# Side-chain changes in a minibinder against a thioesterase domain-containing protein

The target is a thioesterase domain-containing protein.

Target sequence: MSNEEHYRKLERMYASAPCNKYYAPTLQVGDGHAELIIPIRSDFFHSAGAVHGTVYFKALDDAAFFAVSSLVDDVFVLTVSFNIYLTRPISEGKMKSIGRVVHRSQRVFVAESEVVDSKGREIARGSGTFIRSTIPLSPEVNYNSIQ

Starting binder sequence: GRKVYVDAADSEDDSSRGVKDAYLEGDIVYIIFKSGEILILDMKEIKGNPGALVKSSDGNYYEVKQFVTLAEFDMILIEIKNLKTNKIYFVVIR

The two are predicted to dock like this:
Amino acid sequence: MSNEEHYRKLERMYASAPCNKYYAPTLQVGDGHAELIIPIRSDFFHSAGAVHGTVYFKALDDAAFFAVSSLVDDVFVLTVSFNIYLTRPISEGKMKSIGRVVHRSQRVFVAESEVVDSKGREIARGSGTFIRSTIPLSPEVNYNSIQ
Amino acid sequence: GRKVYVDAADSEDDSSRGVKDAYLEGDIVYIIFKSGEILILDMKEIKGNPGALVKSSDGNYYEVKQFVTLAEFDMILIEIKNLKTNKIYFVVIR
Repeated sequence: MSNEEHYRKLERMYASAPCNKYYAPTLQVGDGHAELIIPIRSDFFHSAGAVHGTVYFKALDDAAFFAVSSLVDDVFVLTVSFNIYLTRPISEGKMKSIGRVVHRSQRVFVAESEVVDSKGREIARGSGTFIRSTIPLSPEVNYNSIQ
Repeated sequence: GRKVYVDAADSEDDSSRGVKDAYLEGDIVYIIFKSGEILILDMKEIKGNPGALVKSSDGNYYEVKQFVTLAEFDMILIEIKNLKTNKIYFVVIR
């Protein structure tokens, strides 16, 4: 299986995840790298009228997670821990999250991510630690060839 | 018993990690480096104490960056940083 085929299967798996009916993200996976876009909606808002921190975490974690997943072609990856810094509120436009692997070892991966707004300003950043799971990448998790 | 693995960041083999042996006695992790340096991690003292400093036999300080229990996988992950060299290690217990 080529690396390109792996990245496209990861994108299809992500699109099929039940939670993504709510967030409506788009994902692009490359070599140790991933980009994710979430369009802003008012139902993401907390009481003060800006996007709730949970959506920032979704964007940060998924970009870093799929950056790691690009390097792991046999099993689903798991987030172990994630540090998040919310640096700017957002209430319109879209989140663009950019993830990259910064360290890898036999058992543990570290990836960083940054979220920018439509003007390219940083609104959040973070770093996560990831491991391999025991769950195979297979059609059962929608890791699918072209339909 | 449970086994202790030590991974160095950005290394996939033992030749780059510089660790001779690692093992667990009760709640105490012993890491023996190929240099002869010994680092002792008391898990009771470092759990819940992010930023804790642990002094090795050579007088080097290691900062505990994270301590995570992954009960579903019967695993503990400890990230430490050697403050002299800035080298990061992942200690995996399972």

All structures and shifts in binding described here come from a computational model that assesses predicted interfaces, not from measurement.

## 1. D7T+D10V+L77M+E79Y

If D7T+D10V+L77M+E79Y is introduced into the starting design, the initial baseline, predicted binding is severely impaired. Originally, binder D7 hydrogen-bonds to the target's S105–R107 loop and forms a salt bridge with R107, while D10 bonds to target H103 and R104. Binder L77 rests against target V108, and E79 grazes target T129. The mutant cannot be placed reliably; losing the aspartates is one plausible cause.

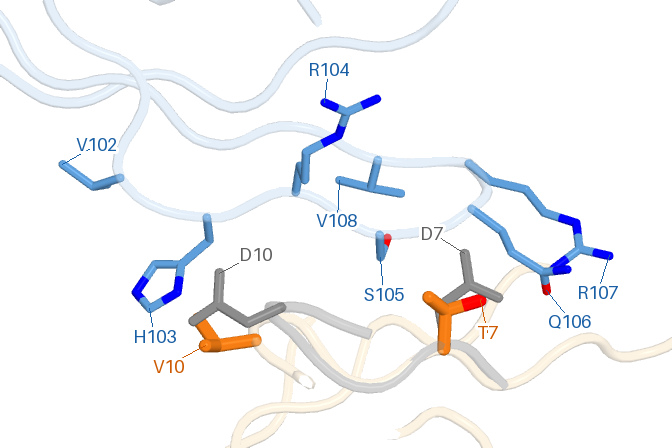
D7T and D10V overlaid on the baseline pose near target H103–R107, with old side chains gray, new ones orange and target residues blue. Only one of the repeated predictions is pictured each time, with dashes for its possible hydrogen bonds; some don't hold up in repeat predictions, and the text doesn't count them.

## 2. D10S+S11D

After D10S+S11D, the computed affinity is about the same, and the baseline stays. Binder S10 gives up the aspartate's bonds to target H103 and R104, and D11 only brushes R104 where serine made a backbone hydrogen bond. These loop contacts appear dispensable here, unless the new neighbouring aspartate compensates.

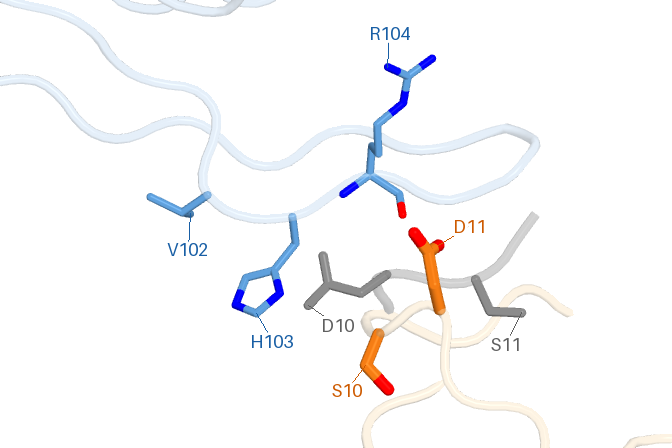
D10S and S11D beside target V102, H103 and R104.

## 3. D10Q+F90I

With D10Q+F90I, the binder's modelled hold on the target loosens greatly. The changes remove the carboxylate facing target H103 and the aromatic ring lying against target V108 and V110. No dependable bound arrangement emerges, and either change could be responsible.

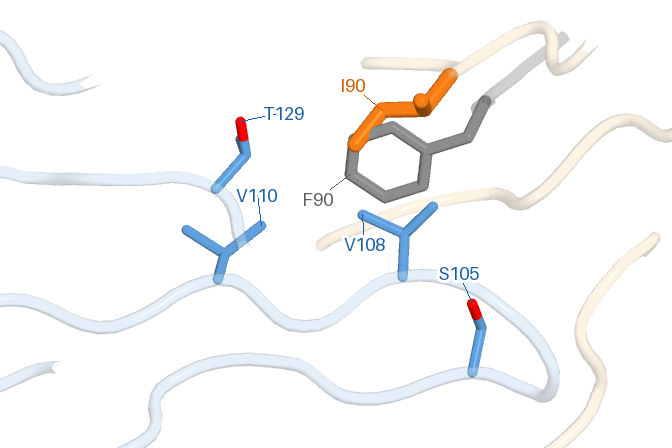
F90I with target S105, V108, V110 and T129.

## 4. D7Y+V92M

Under D7Y+V92M, the interface is expected to become much weaker. Binder V92 only skims target R107 and V108, whereas D7 is closely engaged with the target loop. A bulky, neutral tyrosine cannot reproduce its salt bridge, which may explain why the mutant finds no convincing placement, although the methionine could contribute.

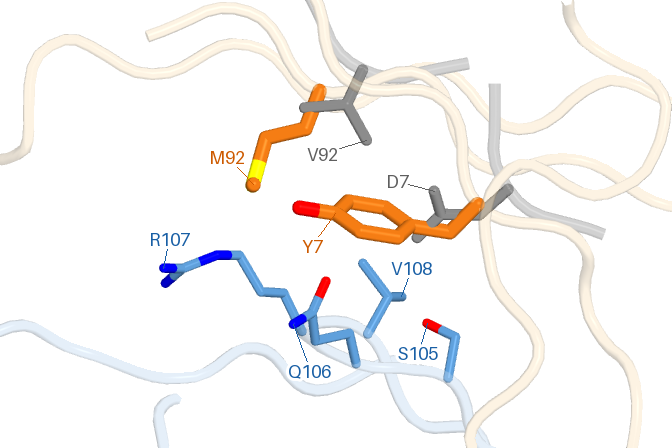
D7Y and V92M next to target S105–V108.

## 5. D7A+E79D

If D7A+E79D is introduced, the predicted verdict is a large impairment. Alanine has no polar side chain to offer target S105–R107, while E79D shortens a binder residue that scarcely reaches target T129. The mutant's geometry is uncertain, but the earlier contacts make D7A the likelier cause.

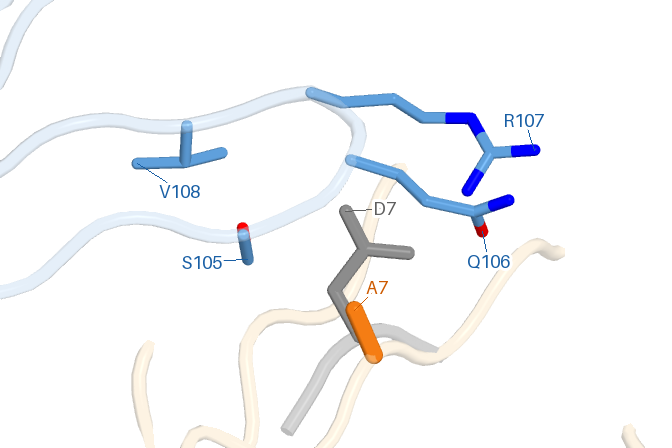
D7A superimposed on the baseline pose at target S105–V108.

## 6. D10P+E12Q+L77F+E79R

After D10P+E12Q+L77F+E79R, the predicted affinity is lower. Proline constrains the binder loop facing target H103, and Q12 lacks the charge that paired E12 with target R104. F77 adds bulk where leucine met target V108, and R79 reverses a charge near target T129. Without a trustworthy structure, these effects cannot be separated.

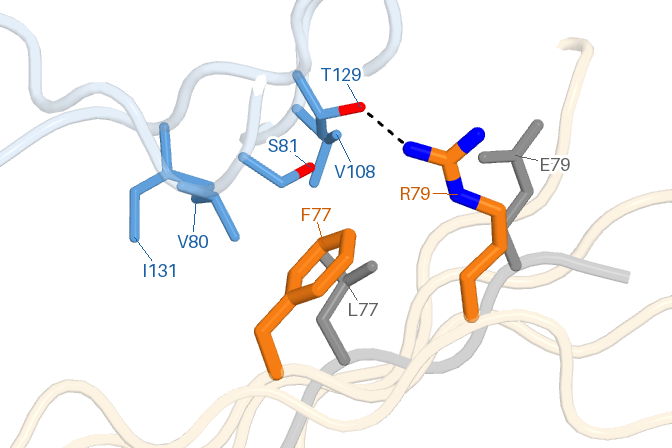
L77F and E79R among target V80, S81, V108, T129 and I131.

## 7. S11Y+V68Y+L70Y+R94D

With S11Y+V68Y+L70Y+R94D, the computed hold loosens sharply. In the baseline, binder V68 and L70 sit against target V80, and the S11 backbone bonds to target R104. Tyrosines may crowd these sites, though the model settles on no clear complex. Any relief of the repulsion between binder R94 and target R107 is insufficient to rescue the combination.

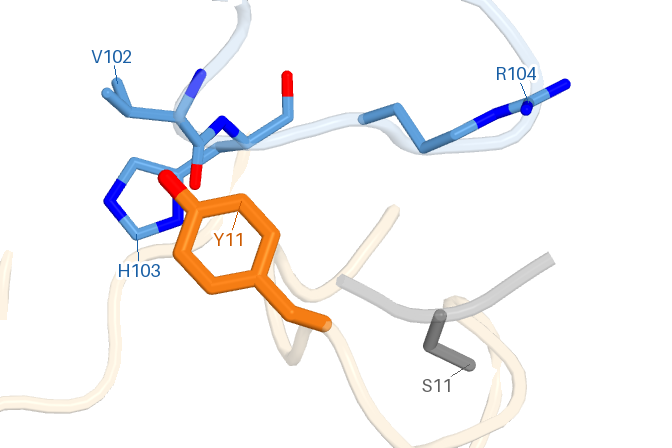
S11Y laid onto the baseline pose beside target V102–R104.

## 8. D7M+R94Y

Under D7M+R94Y, the modelled interface becomes far weaker. Tyrosine removes a positive charge near target R107, but methionine removes that arginine's acidic partner, and the bound position is unresolved. Every mutant so far that replaces binder D7 fares badly, suggesting a need for aspartate, although each carries other changes.

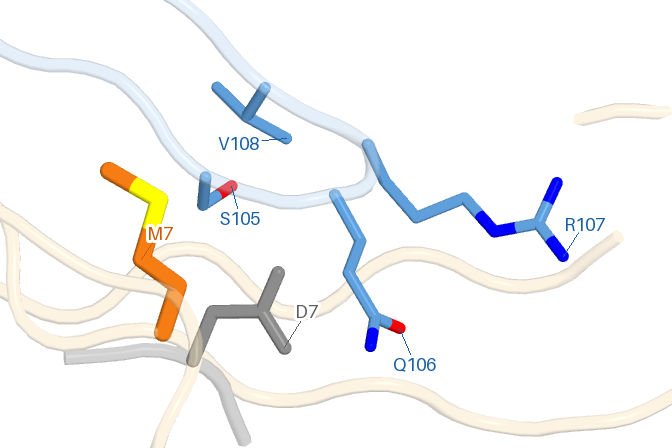
D7M facing target S105–V108.

## 9. F90Q

If F90Q is introduced alone, predicted binding is heavily impaired. The binder's phenylalanine covers target V108 and V110, a hydrophobic patch on the strands. Polar glutamine is presumably a poor substitute against these valines, and the mutant has no reliable docking position.

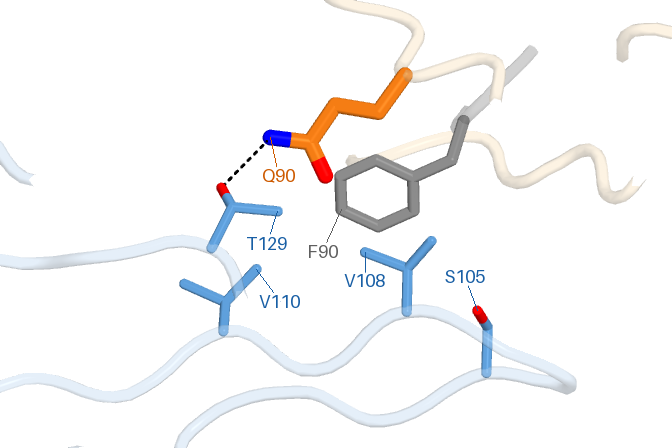
F90Q near target V108 and V110.

## 10. A9M+F73Y

After A9M+F73Y, the computed affinity is much higher, and this mutant becomes the baseline. Binder M9 lies against target H103, which alanine hardly reached, and Y73 preserves the ring contact with target L78. Elsewhere, binder V92 replaces M75 against target I131, and F90 loses target V110. Methionine's longer reach is a plausible source of the gain, but neither change is tested alone.

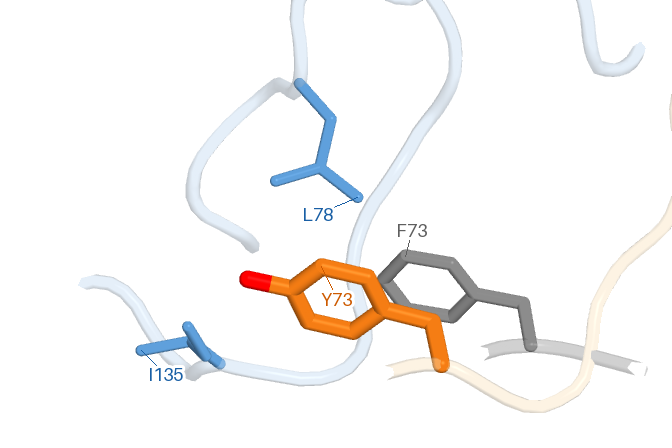
F73Y beside target L78 and I135.

## 11. Y5F+V92T

With Y5F+V92T, the predicted hold loosens greatly. Binder F5 still leans on target R107, but T92 loses valine's packing against target R107 and I131, merely grazing R107 and V108. Binder D7 also loses its bonds to the backbone of target Q106 and R107, although F90 regains target V110. Either the missing tyrosine hydroxyl or the more polar threonine may unsettle the fit around the target loop.

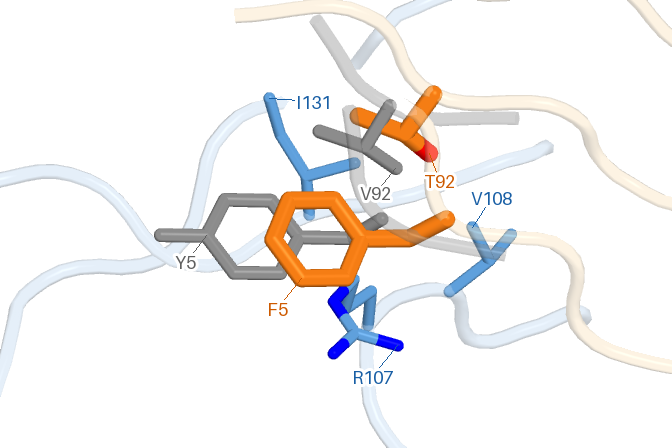
V92T and Y5F with target R107, V108 and I131.

## 12. Q66R

Under Q66R, the interface is predicted to weaken. Binder Q66 hydrogen-bonds to target S81 and T129, whereas arginine retains only S81. Glutamine's amide can both donate and accept hydrogen bonds, and probably fits between these hydroxyls better than the longer, charged side chain.

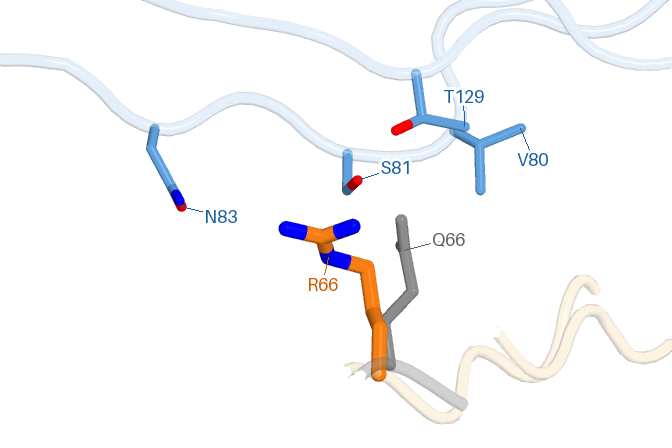
Q66R near target V80, S81, N83 and T129.

## 13. S11V

If S11V is introduced, the computed verdict is improvement, and the change joins the baseline. By this stage binder S11 only brushes target R104–Q106, and valine does the same. Binder M75 regains its packing against target I131, so the effect may be indirect; the local contacts do not explain it.

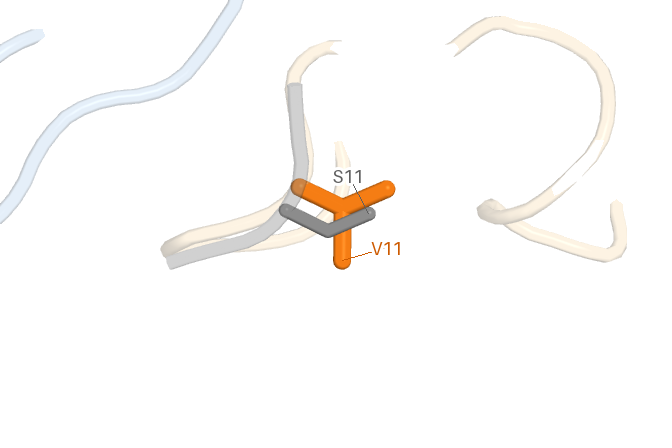
S11V, with no target residue near enough to be drawn.

## 14. A8E+D14E+G18D+L70M

After A8E+D14E+G18D+L70M, the expected affinity is higher, and all four changes are carried forward. Binder M70 settles against target L78 and V80, whereas the baseline's leucine only skimmed V80 and I131. Binder E8 makes marginal contact, D18 has no steady partner, and E14 loses the aspartate's hydrogen bond to target Q106.

Elsewhere, binder D7 gains a bond to the backbone of target V108, while E12 stops packing against target R104 and S105. Flexible methionine may fill the hydrophobic patch better, but its contribution is not isolated.

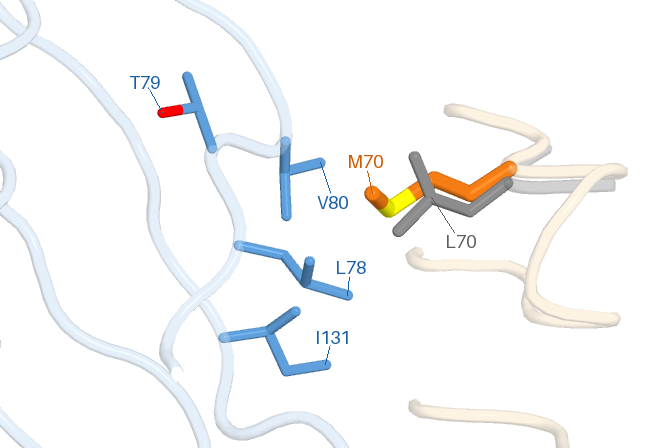
L70M with target L78, T79, V80 and I131.

## 15. D10Q

With D10Q, the modelled hold becomes far looser. Binder Q10 keeps its hydrogen bond and packing with target H103 but loses the bonds to the backbone of target R104. Since D10S+S11D surrendered R104 bonding at little cost on an earlier baseline, that loss may not be the whole explanation. The longer glutamine may displace the binder loop, or the loop may need an aspartate nearby.

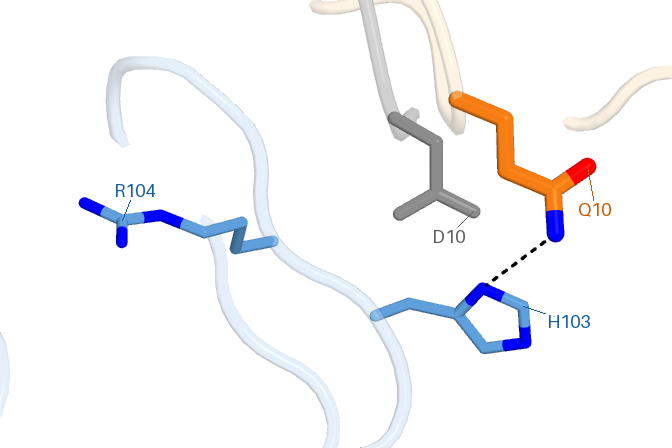
D10Q beside target H103 and R104.

## 16. Q66N

Under Q66N, the computed interface becomes weaker. Like arginine, asparagine keeps the hydrogen bond to target S81 and loses that to T129. Because it retains the amide on a shorter side chain, reach appears to matter as well as chemistry.

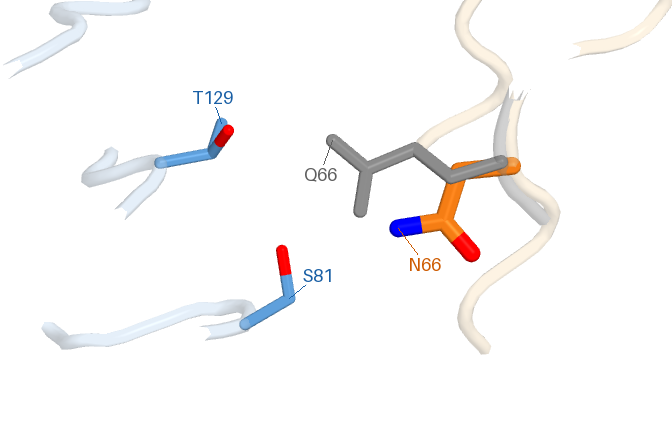
Q66N with target S81 and T129.

## The best design and what the target favors

The best design is mutant 14, which carries A8E+A9M+S11V+D14E+G18D+L70M+F73Y relative to the start. Its interface is modelled with confidence, and its predicted binding is far better than that of the starting design.

Final binder sequence: GRKVYVDEMDVEDESSRDVKDAYLEGDIVYIIFKSGEILILDMKEIKGNPGALVKSSDGNYYEVKQFVTMAEYDMILIEIKNLKTNKIYFVVIR

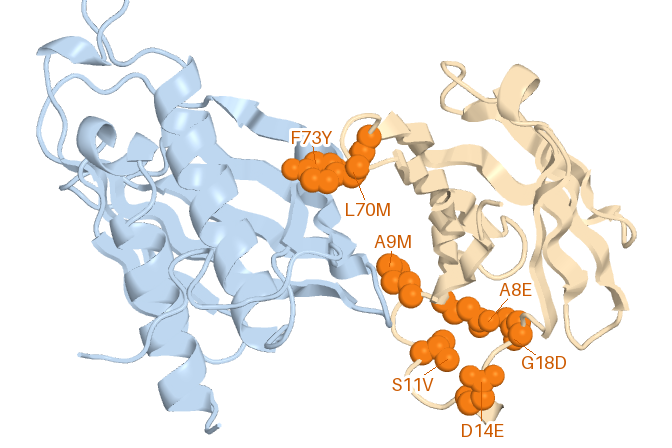
The final complex, with the target pale blue, the binder pale orange and side chains that differ from the start as orange spheres.

The predictions favor polar side chains of precise length. Binder D7 pairs with target R107 and bonds to S105 and the Q106–V108 backbone, binder D10 engages target H103 and R104, and binder Q66 spans target S81 and T129.

Around these, they favor hydrophobic and aromatic cover. Binder V68, M70 and L77 meet target V80, while M70 and Y73 meet target L78. Binder F90 covers target V108, and M75 and V92 cover target I131. Binder M9 and Y5 rest on target H103 and R107 respectively, and valine is preferred to serine at binder position 11 despite little direct contact.

Single changes argue against glutamine at binder positions 10 and 90, and against arginine or asparagine at 66. Combined changes argue, less decisively, against replacing D7, introducing tyrosines at 68 and 70, or pairing Y5F with V92T.